Interviewer: The target is a HigB family toxin from a type II toxin-antitoxin system: MHVISEKMLREFWVVHPDSEAPLRAWSRVVNQAKWKTFADVREAIPHADLVGDLTVFNIGENRYRLIVAVHTNRGKVFVRHVLTHPEYDRGQWKEKPSPPRHQSKTKAPQRKDKPE

The starting nanobody, numbered sequentially along its chain, is: QVQLQESGGGLVQAGGSLRLTCALSERNSSITALGWFRQPPGKEREFVASLTVIEGITHYTDSVKGRFTISRDNAENTLYLQMNSLKTEDTAVYYCAAYERRFGRGSYYSLYWGQGTQVTVSS

In silico complex, binder last:
Amino acid sequence: MHVISEKMLREFWVVHPDSEAPLRAWSRVVNQAKWKTFADVREAIPHADLVGDLTVFNIGENRYRLIVAVHTNRGKVFVRHVLTHPEYDRGQWKEKPSPPRHQSKTKAPQRKDKPE
Amino acid sequence: QVQLQESGGGLVQAGGSLRLTCALSERNSSITALGWFRQPPGKEREFVASLTVIEGITHYTDSVKGRFTISRDNAENTLYLQMNSLKTEDTAVYYCAAYERRFGRGSYYSLYWGQGTQVTVSS
């Protein structure tokens, strides 16, 4: 499987240095894997959980959560989130970003003064 | 965009102490971690310490454990590095850093750096 993007993993371990070794180990396993089903994922990494369309891995003995989209037909694994366990438990990663009032920002023709 | 400014560097004798300060230009609720890094003469920048903003979890490189303490003052929007029992090998330019995470389709990280402050430890 091809991991996209390992840059997000590197950026995370800059401030979470105890995550580097386990994230590198995870990446090596995934880069050598040929997954066709979630059963294949769990055989390779027994603690993997399926949450909706996303797969969740425990990293660093439960200190971190790695959340990915596995695309078996494309042979790709898309990294979506790398979180501390408390950040994961808050559940904000499950929320779709609401379309902000970006229409009003780009078209806030409105007012010469401060909208809000 | 947050701006970072270090201060508190200087010349100190081995065994001495310094407290580095990093002022952040604005509060940003998307900042999830803060850190200190250093660049010794002729070497690459290396990790020193980090602090997670919400959980308060700290990490230290092995060479500074028990000697350095990272902390912050949320009211003054300031990060600190208390450096005790300084050694000549602690001589470096010290940088503070802030990590911003934004949620979108996934997480996006942005890293902000200060300009650095020189710490020189003489024997």
């Amino acid at each position: 499987m091809h991991v996209i993007s390992e840059k997000m993993l590197r950026e995370f371990w800059v401030v979470h240095p105890d995550s580097e070794a386990p994230l590198r180990a995870w990446s090596r396993v995934v880069n050598q894997a040929k997954w066709k089903t979630f059963a294949d994922v769990r055989e390779a990494i027994p603690h993997a959980d399926l949450v909706g369309d996303l797969t969740v891995f425990n990293i660093g003995e439960n200190r971190y959560r790695l959340i990915v989209a596995v695309h078996t037909n494309r042979g790709k694994v898309f990294v979506r989130h790398v979180l501390t366990h408390p950040e994961y438990d808050r559940g904000q990663w499950k929320e779709k970003p609401s379309p902000p009032r970006h229409q009003s920002k780009t078209k806030a023709p409105q007012r010469k003064d401060k909208p809000e | 965009q947050v701006q970072l400014q270090e201060s508190g560097g200087g010349l100190v004798q081995a065994g001495g102490s310094l407290r580095l300060t990093c002022a952040l230009s604005e509060r940003n609720s998307s900042i999830t971690a803060l850190g200190w890094f250093r660049q010794p003469p002729g070497k690459e920048r290396e990790f020193v310490a980090s602090l997670t903003v919400i959980e308060g979890i700290t990490h230290y490189t092995d060479s500074v454990k028990g000697r350095f303490t990272i902390s912050r003052d949320n009211a003054e929007n300031t990060l600190y590095l208390q450096m005790n029992s300084l050694k000549t090998e602690d001589t470096a330019v010290y940088y503070c850093a802030a990590y911003e995470r934004r949620f979108g389709r996934g997480s996006y990280y942005s890293l902000y750096w200060g300009q650095g402050t020189q710490v020189t430890v003489s024997s």

Designer: Every structure and outcome here is a computed prediction, not a laboratory measurement.

Interviewer: The first trial changes the binder's CDR2 with Ser50→Asp. What happens?

Designer: It ranks far worse than the starting design, which remains the current lead. Ser50 rests against target Val15 and hydrogen-bonds to its backbone. With aspartate, the binder cannot be placed reliably, so I can only infer that a larger, charged group fits this spot poorly.

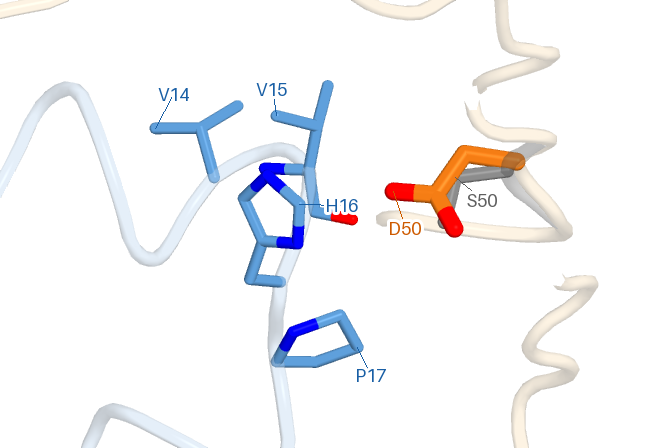
Ser50→Asp overlaid on the starting pose, with the old side chain gray, the new one orange, and target Val14, Val15, His16 and Pro17 blue. Throughout, dashed lines are the polar contacts of just the one model drawn; the description keeps to bonds found in a majority of the models.

Interviewer: What about Tyr99→His, in CDR3?

Designer: The modelled interaction gets stronger, and this becomes the current lead. Histidine keeps the tyrosine's contact with target Val15 and adds a hydrogen bond to the backbone of target Glu11 as the binder repositions. The smaller polar ring may sit more comfortably against this helix.

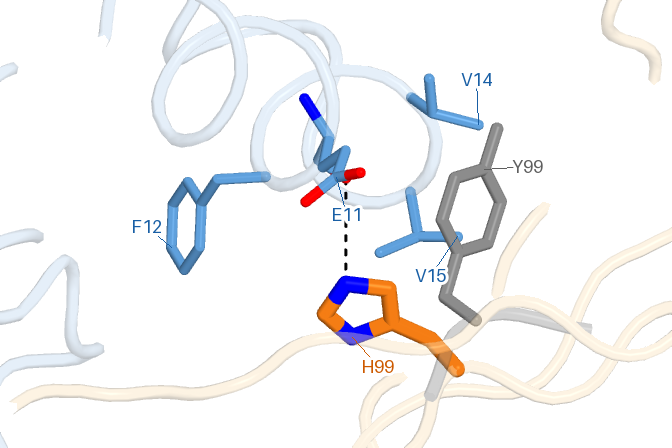
Tyr99→His beside target Glu11, Phe12, Val14 and Val15.

Interviewer: With His99 in place, how does Gly106→Trp fare?

Designer: It is predicted to be neutral and is not kept. This CDR3 glycine only grazes target Arg80 and His81. Tryptophan lies against target Met8 and Arg80, but the pose moves and binder Phe103 loses contact with target His81, so gain and loss may cancel.

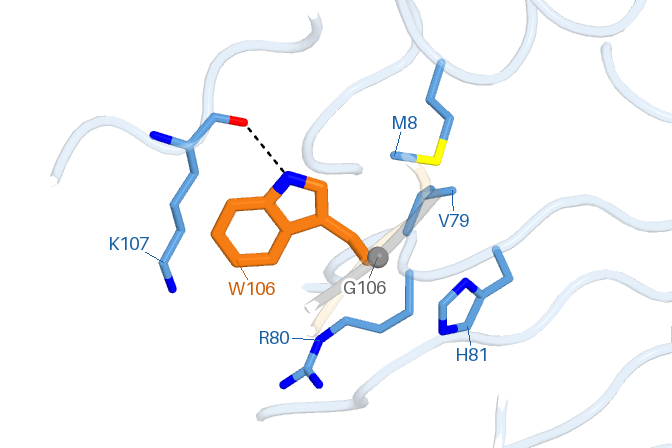
Gly106→Trp with target Met8, Val79, Arg80 and His81.

Interviewer: And Glu55→Met, in CDR2?

Designer: That ranks worse, so glutamate stays. Glu55 hydrogen-bonds to target Thr84 and touches both it and Pro86, while methionine, in a shifted pose, keeps only Pro86. The position may prefer a polar or acidic side chain to a greasy one.

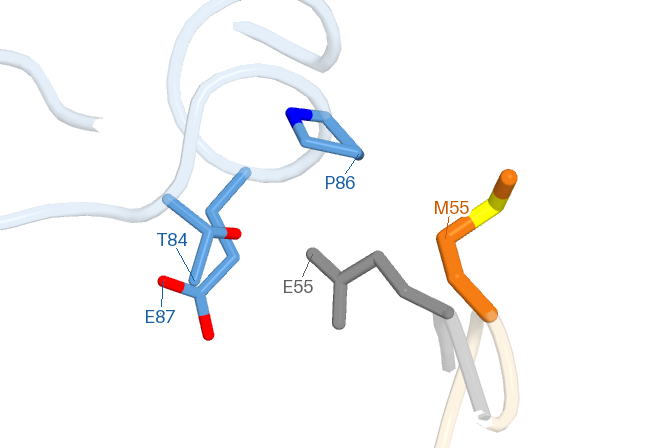
Glu55→Met near target Thr84, Pro86 and Glu87.

Interviewer: What does Thr32→Pro do in CDR1?

Designer: It is computed to be unfavorable and is dropped. Either residue just brushes target Glu87, but the binder moves. Its His99 loses the hydrogen bond to target Glu11, and its Arg101 and Phe103 lose packing against target Glu87 and His81, respectively. Proline's rigid backbone may disturb how the neighboring loops sit.

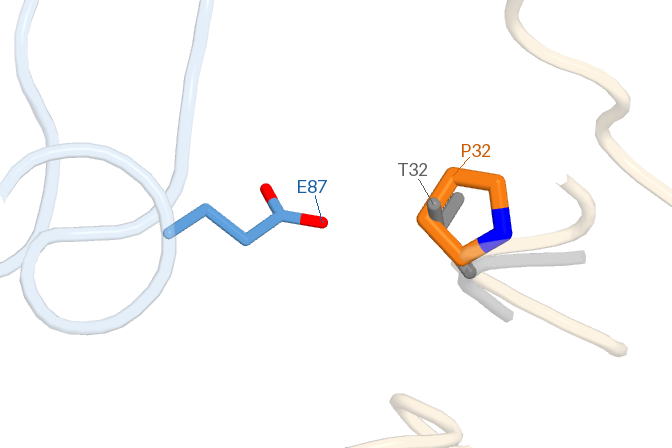
Thr32→Pro next to target Glu87.

Interviewer: The next trial pairs Glu55→Asp in CDR2 with Tyr109→Ser in CDR3. How does it compare?

Designer: The pair ranks better and becomes the current lead, although both side chains give up contacts. Asp55 lacks the hydrogen bond to target Thr84 and hardly reaches Pro86. Tyr109 leans on target Met8 and Glu11 and hydrogen-bonds to the Val82 backbone, whereas serine only skims Met8 and Glu11.

The binder also resettles. Its Ile54 gains target Pro86 and Glu87, its His99 trades the hydrogen bond to target Glu11 for packing, and its His59 lets go of target Pro17 and Asp18. Shorter side chains may allow a better overall fit, but neither change can be credited alone.

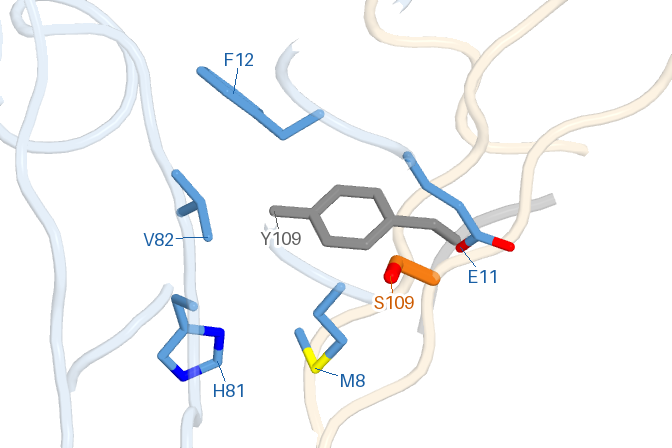
Tyr109→Ser with target Met8, Glu11, Phe12, His81 and Val82.

Interviewer: What comes of Arg105→Leu together with Ser110→Arg, both in CDR3?

Designer: The ranking is about the same, and neither is carried forward. Before and after, position 105 scarcely meets target Pro97, as does position 110 with target Glu11. Binder Ser107 picks up contacts with target Met8 and Arg80, to no evident benefit.

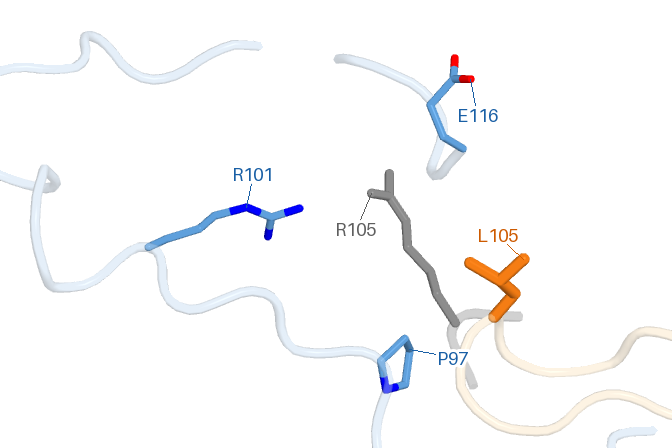
Arg105→Leu near target Pro97, Arg101 and Glu116.

Interviewer: Back in CDR2, what about Ser50→Leu?

Designer: That variant is predicted to bind far more weakly, so serine stays. Leucine presses against target Val15 and His16, but its side chain cannot make serine's hydrogen bond to the Val15 backbone. The pose shifts and, despite some new contacts elsewhere, binder Ile54 loses target Pro86 and Glu87, while binder His99 loses target Glu11. Together with the aspartate result, this suggests a site suited to a small, neutral hydrogen-bonding group.

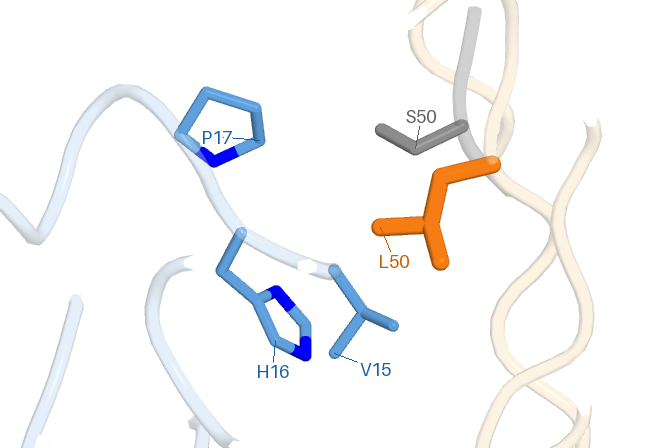
Ser50→Leu beside target Val15, His16 and Pro17.

Interviewer: How does Ser107→Asn do in CDR3?

Designer: The modelled interaction is essentially unchanged, and the current lead stands. Asparagine turns a glancing contact with target His81 into a fuller one, and binder Ser109 gains a hydrogen bond to target Glu11. These additions appear to count for little.

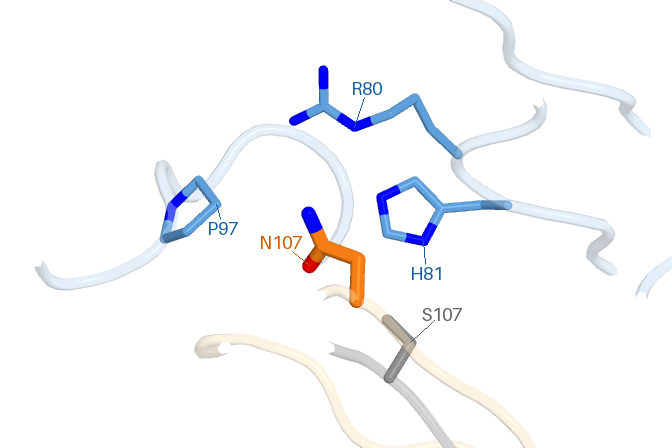
Ser107→Asn with target Arg80, His81 and Pro97.

Interviewer: And His99→Arg?

Designer: It is predicted to be deleterious, so histidine is retained. His99 nestles against target Glu11, Phe12 and Val15. Arginine gives up Glu11 and hydrogen-bonds to the backbone of target Val82. Meanwhile, binder Arg101 loses its own bond to that backbone, its contact with target Leu83 and its salt bridge to target Glu87, bonding to the target's Arg80 backbone instead. The long, positive newcomer seems to displace a well-placed neighbor.

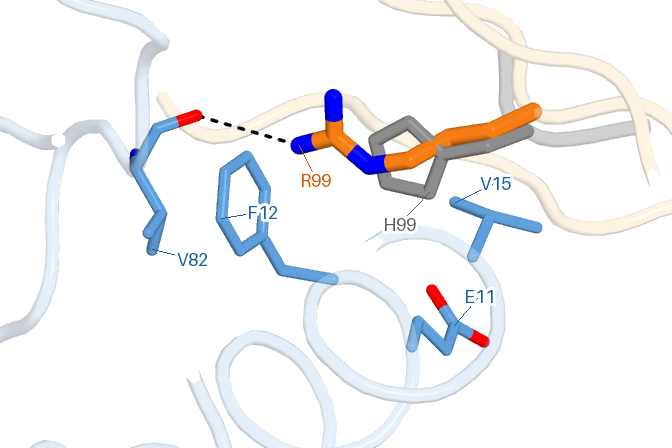
His99→Arg among target Glu11, Phe12, Val15 and Val82.

Interviewer: What is the effect of Gly104→Phe, in CDR3?

Designer: It ranks about level with the current lead and is set aside. Like glycine, phenylalanine makes only marginal contact with target Pro97, so the ring probably finds little surface to cover. Binder Ser107 gains packing with target Arg80, and binder Ser109 a hydrogen bond to target Glu11.

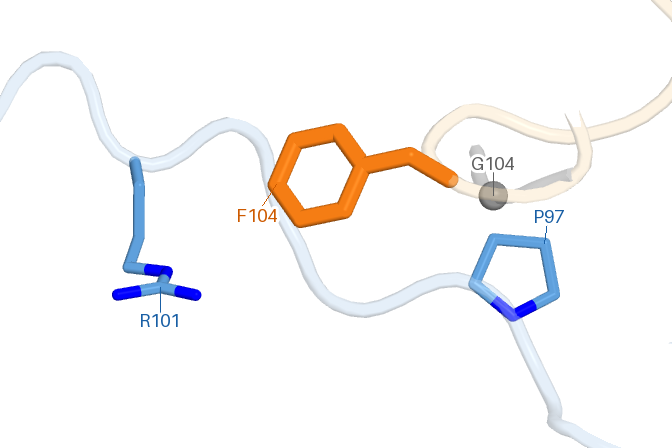
Gly104→Phe near target Pro97 and Arg101.

Interviewer: And next door, Phe103→Leu?

Designer: The modelled interaction gets weaker, and the change is discarded. Phe103 sits against target His81, Leu83, Gln92 and Trp93, of which leucine holds only Gln92. Binder His99 also loses target Phe12. This patch appears to need the broad face of an aromatic ring, beyond hydrophobicity alone.

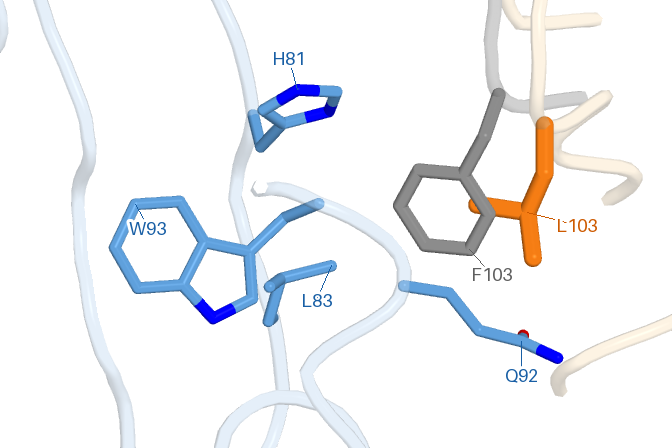
Phe103→Leu with target His81, Leu83, Gln92 and Trp93.

Interviewer: What does Ser110→Arg do by itself?

Designer: It is computed to be neutral, so serine remains. An arginine near target Glu11 could in principle form a salt bridge, but here it only grazes that residue, just as serine does. Nearby opposite charges do not necessarily pair.

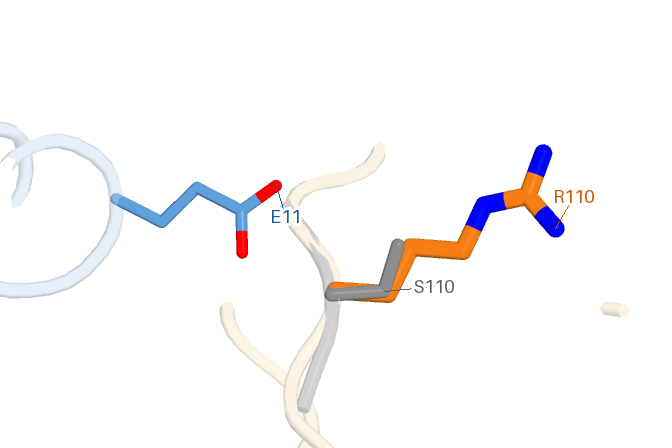
Ser110→Arg beside target Glu11.

Interviewer: How about Ser109→Lys?

Designer: That ranks far worse and is not adopted. Serine lightly touches target Met8 and Glu11, while lysine keeps only a faint contact with Glu11 and forms no salt bridge. Binder His99 loses its packing against target Glu11, but other contacts appear, including binder Phe37 with target Val15. The contacts do not explain so large a drop.

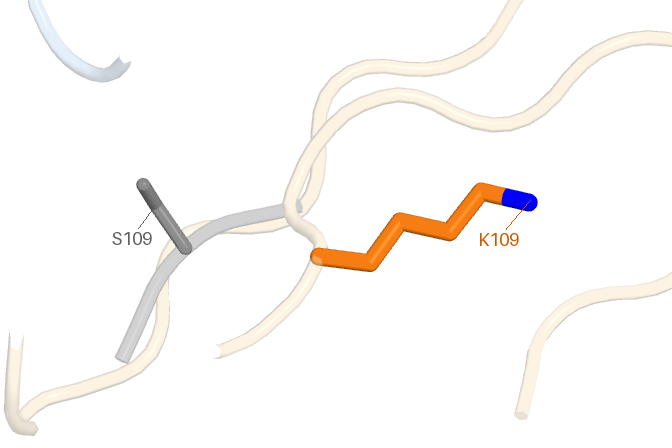
Ser109→Lys, with the earlier binder overlaid on the new pose.

Interviewer: Further along CDR3, what happens with Leu111→Gly?

Designer: It is predicted to be strongly deleterious, and leucine stays. Leu111 covers target Glu11 and Val14, and without it no dependable pose emerges. Glycine removes a hydrophobic side chain and loosens the backbone, and either effect could be responsible.

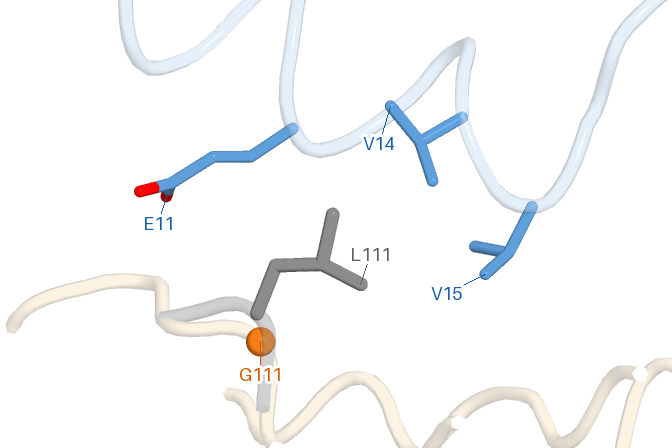
Leu111→Gly with target Glu11, Val14 and Val15.

Interviewer: What about reversing a charge with Arg105→Asp?

Designer: The ranking hardly moves, so the current lead is unchanged. Arginine just skirts target Pro97, whereas aspartate hydrogen-bonds to target Ser98, and binder Ser109 again bonds to target Glu11. With positive, negative and hydrophobic residues faring alike, position 105 looks permissive.

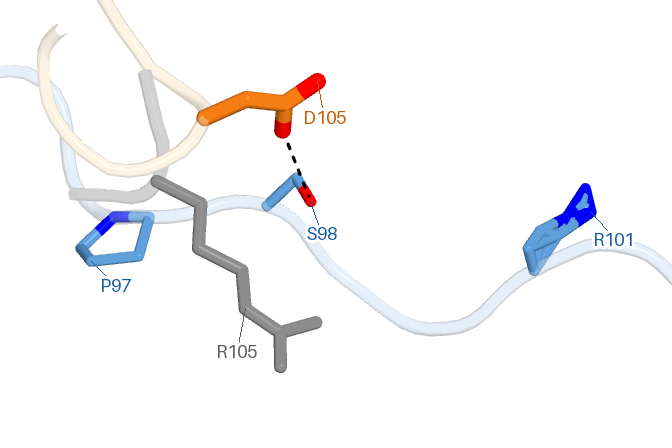
Arg105→Asp near target Pro97, Ser98 and Arg101.

Interviewer: How does Phe103→Tyr fare?

Designer: This variant is predicted to bind more tightly and becomes the current lead. Tyrosine preserves the ring's contacts with target His81, Leu83, Gln92 and Trp93. Binder Ser107 gains packing with target Arg80 and binder Ser109 bonds to target Glu11, but both also occur with the neutral Gly104→Phe, so they do not readily explain the gain. The hydroxyl may suit this partly polar patch, though it shows no hydrogen bond to the target.

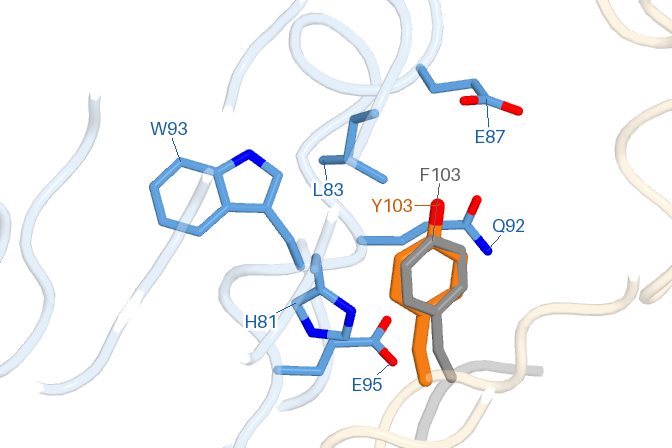
Phe103→Tyr among target His81, Leu83, Gln92 and Trp93.

Interviewer: Which design is best overall?

Designer: The one carrying Glu55→Asp, Tyr99→His, Phe103→Tyr and Tyr109→Ser. It ranks far better than the start and has a confidently predicted interface. Its sequence is: QVQLQESGGGLVQAGGSLRLTCALSERNSSITALGWFRQPPGKEREFVASLTVIDGITHYTDSVKGRFTISRDNAENTLYLQMNSLKTEDTAVYYCAAHERRYGRGSYSSLYWGQGTQVTVSS

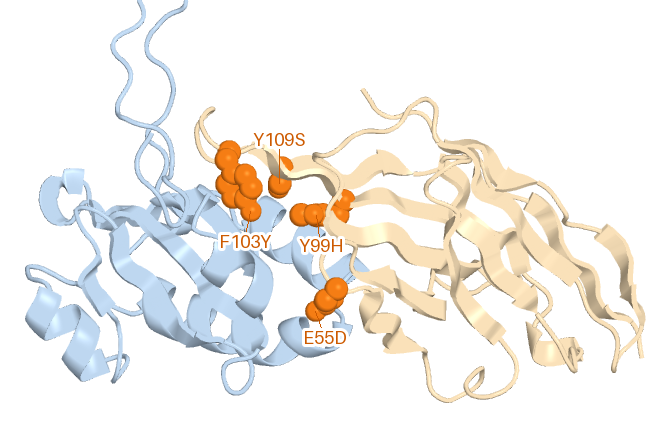
The final complex, with the target pale blue, the binder pale orange, and side chains that differ from the start as orange spheres.

Interviewer: So what does this target want from a binder?

Designer: The predictions favor a close fit to two surfaces. Along the target's Glu11 to Pro17 stretch, they favor a small serine at binder position 50 bonding to the Val15 backbone, a compact histidine at 99 and a hydrophobic leucine at 111. Binder Ala33, Phe37, Phe47 and Trp113 add nonpolar contacts there, though no trial tests them.

Across the target's Val79 to Trp93 stretch, they favor an aromatic ring at binder position 103, preferably tyrosine, and an undisturbed binder Arg101 paired with target Glu87. Binder Ile54 lies against that helix, and binder Ser107 bonds to the backbone of target Val79 and Arg80. The short Asp55 and Ser109 are favored as a pair.

In the binder, the predictions argue against bulk or negative charge at 50, proline at 32, methionine at 55, arginine at 99, leucine at 103, lysine at 109 and glycine at 111. Positions 104 to 107 and 110 tolerate the changes tried, but extra contacts there bring no predicted gain.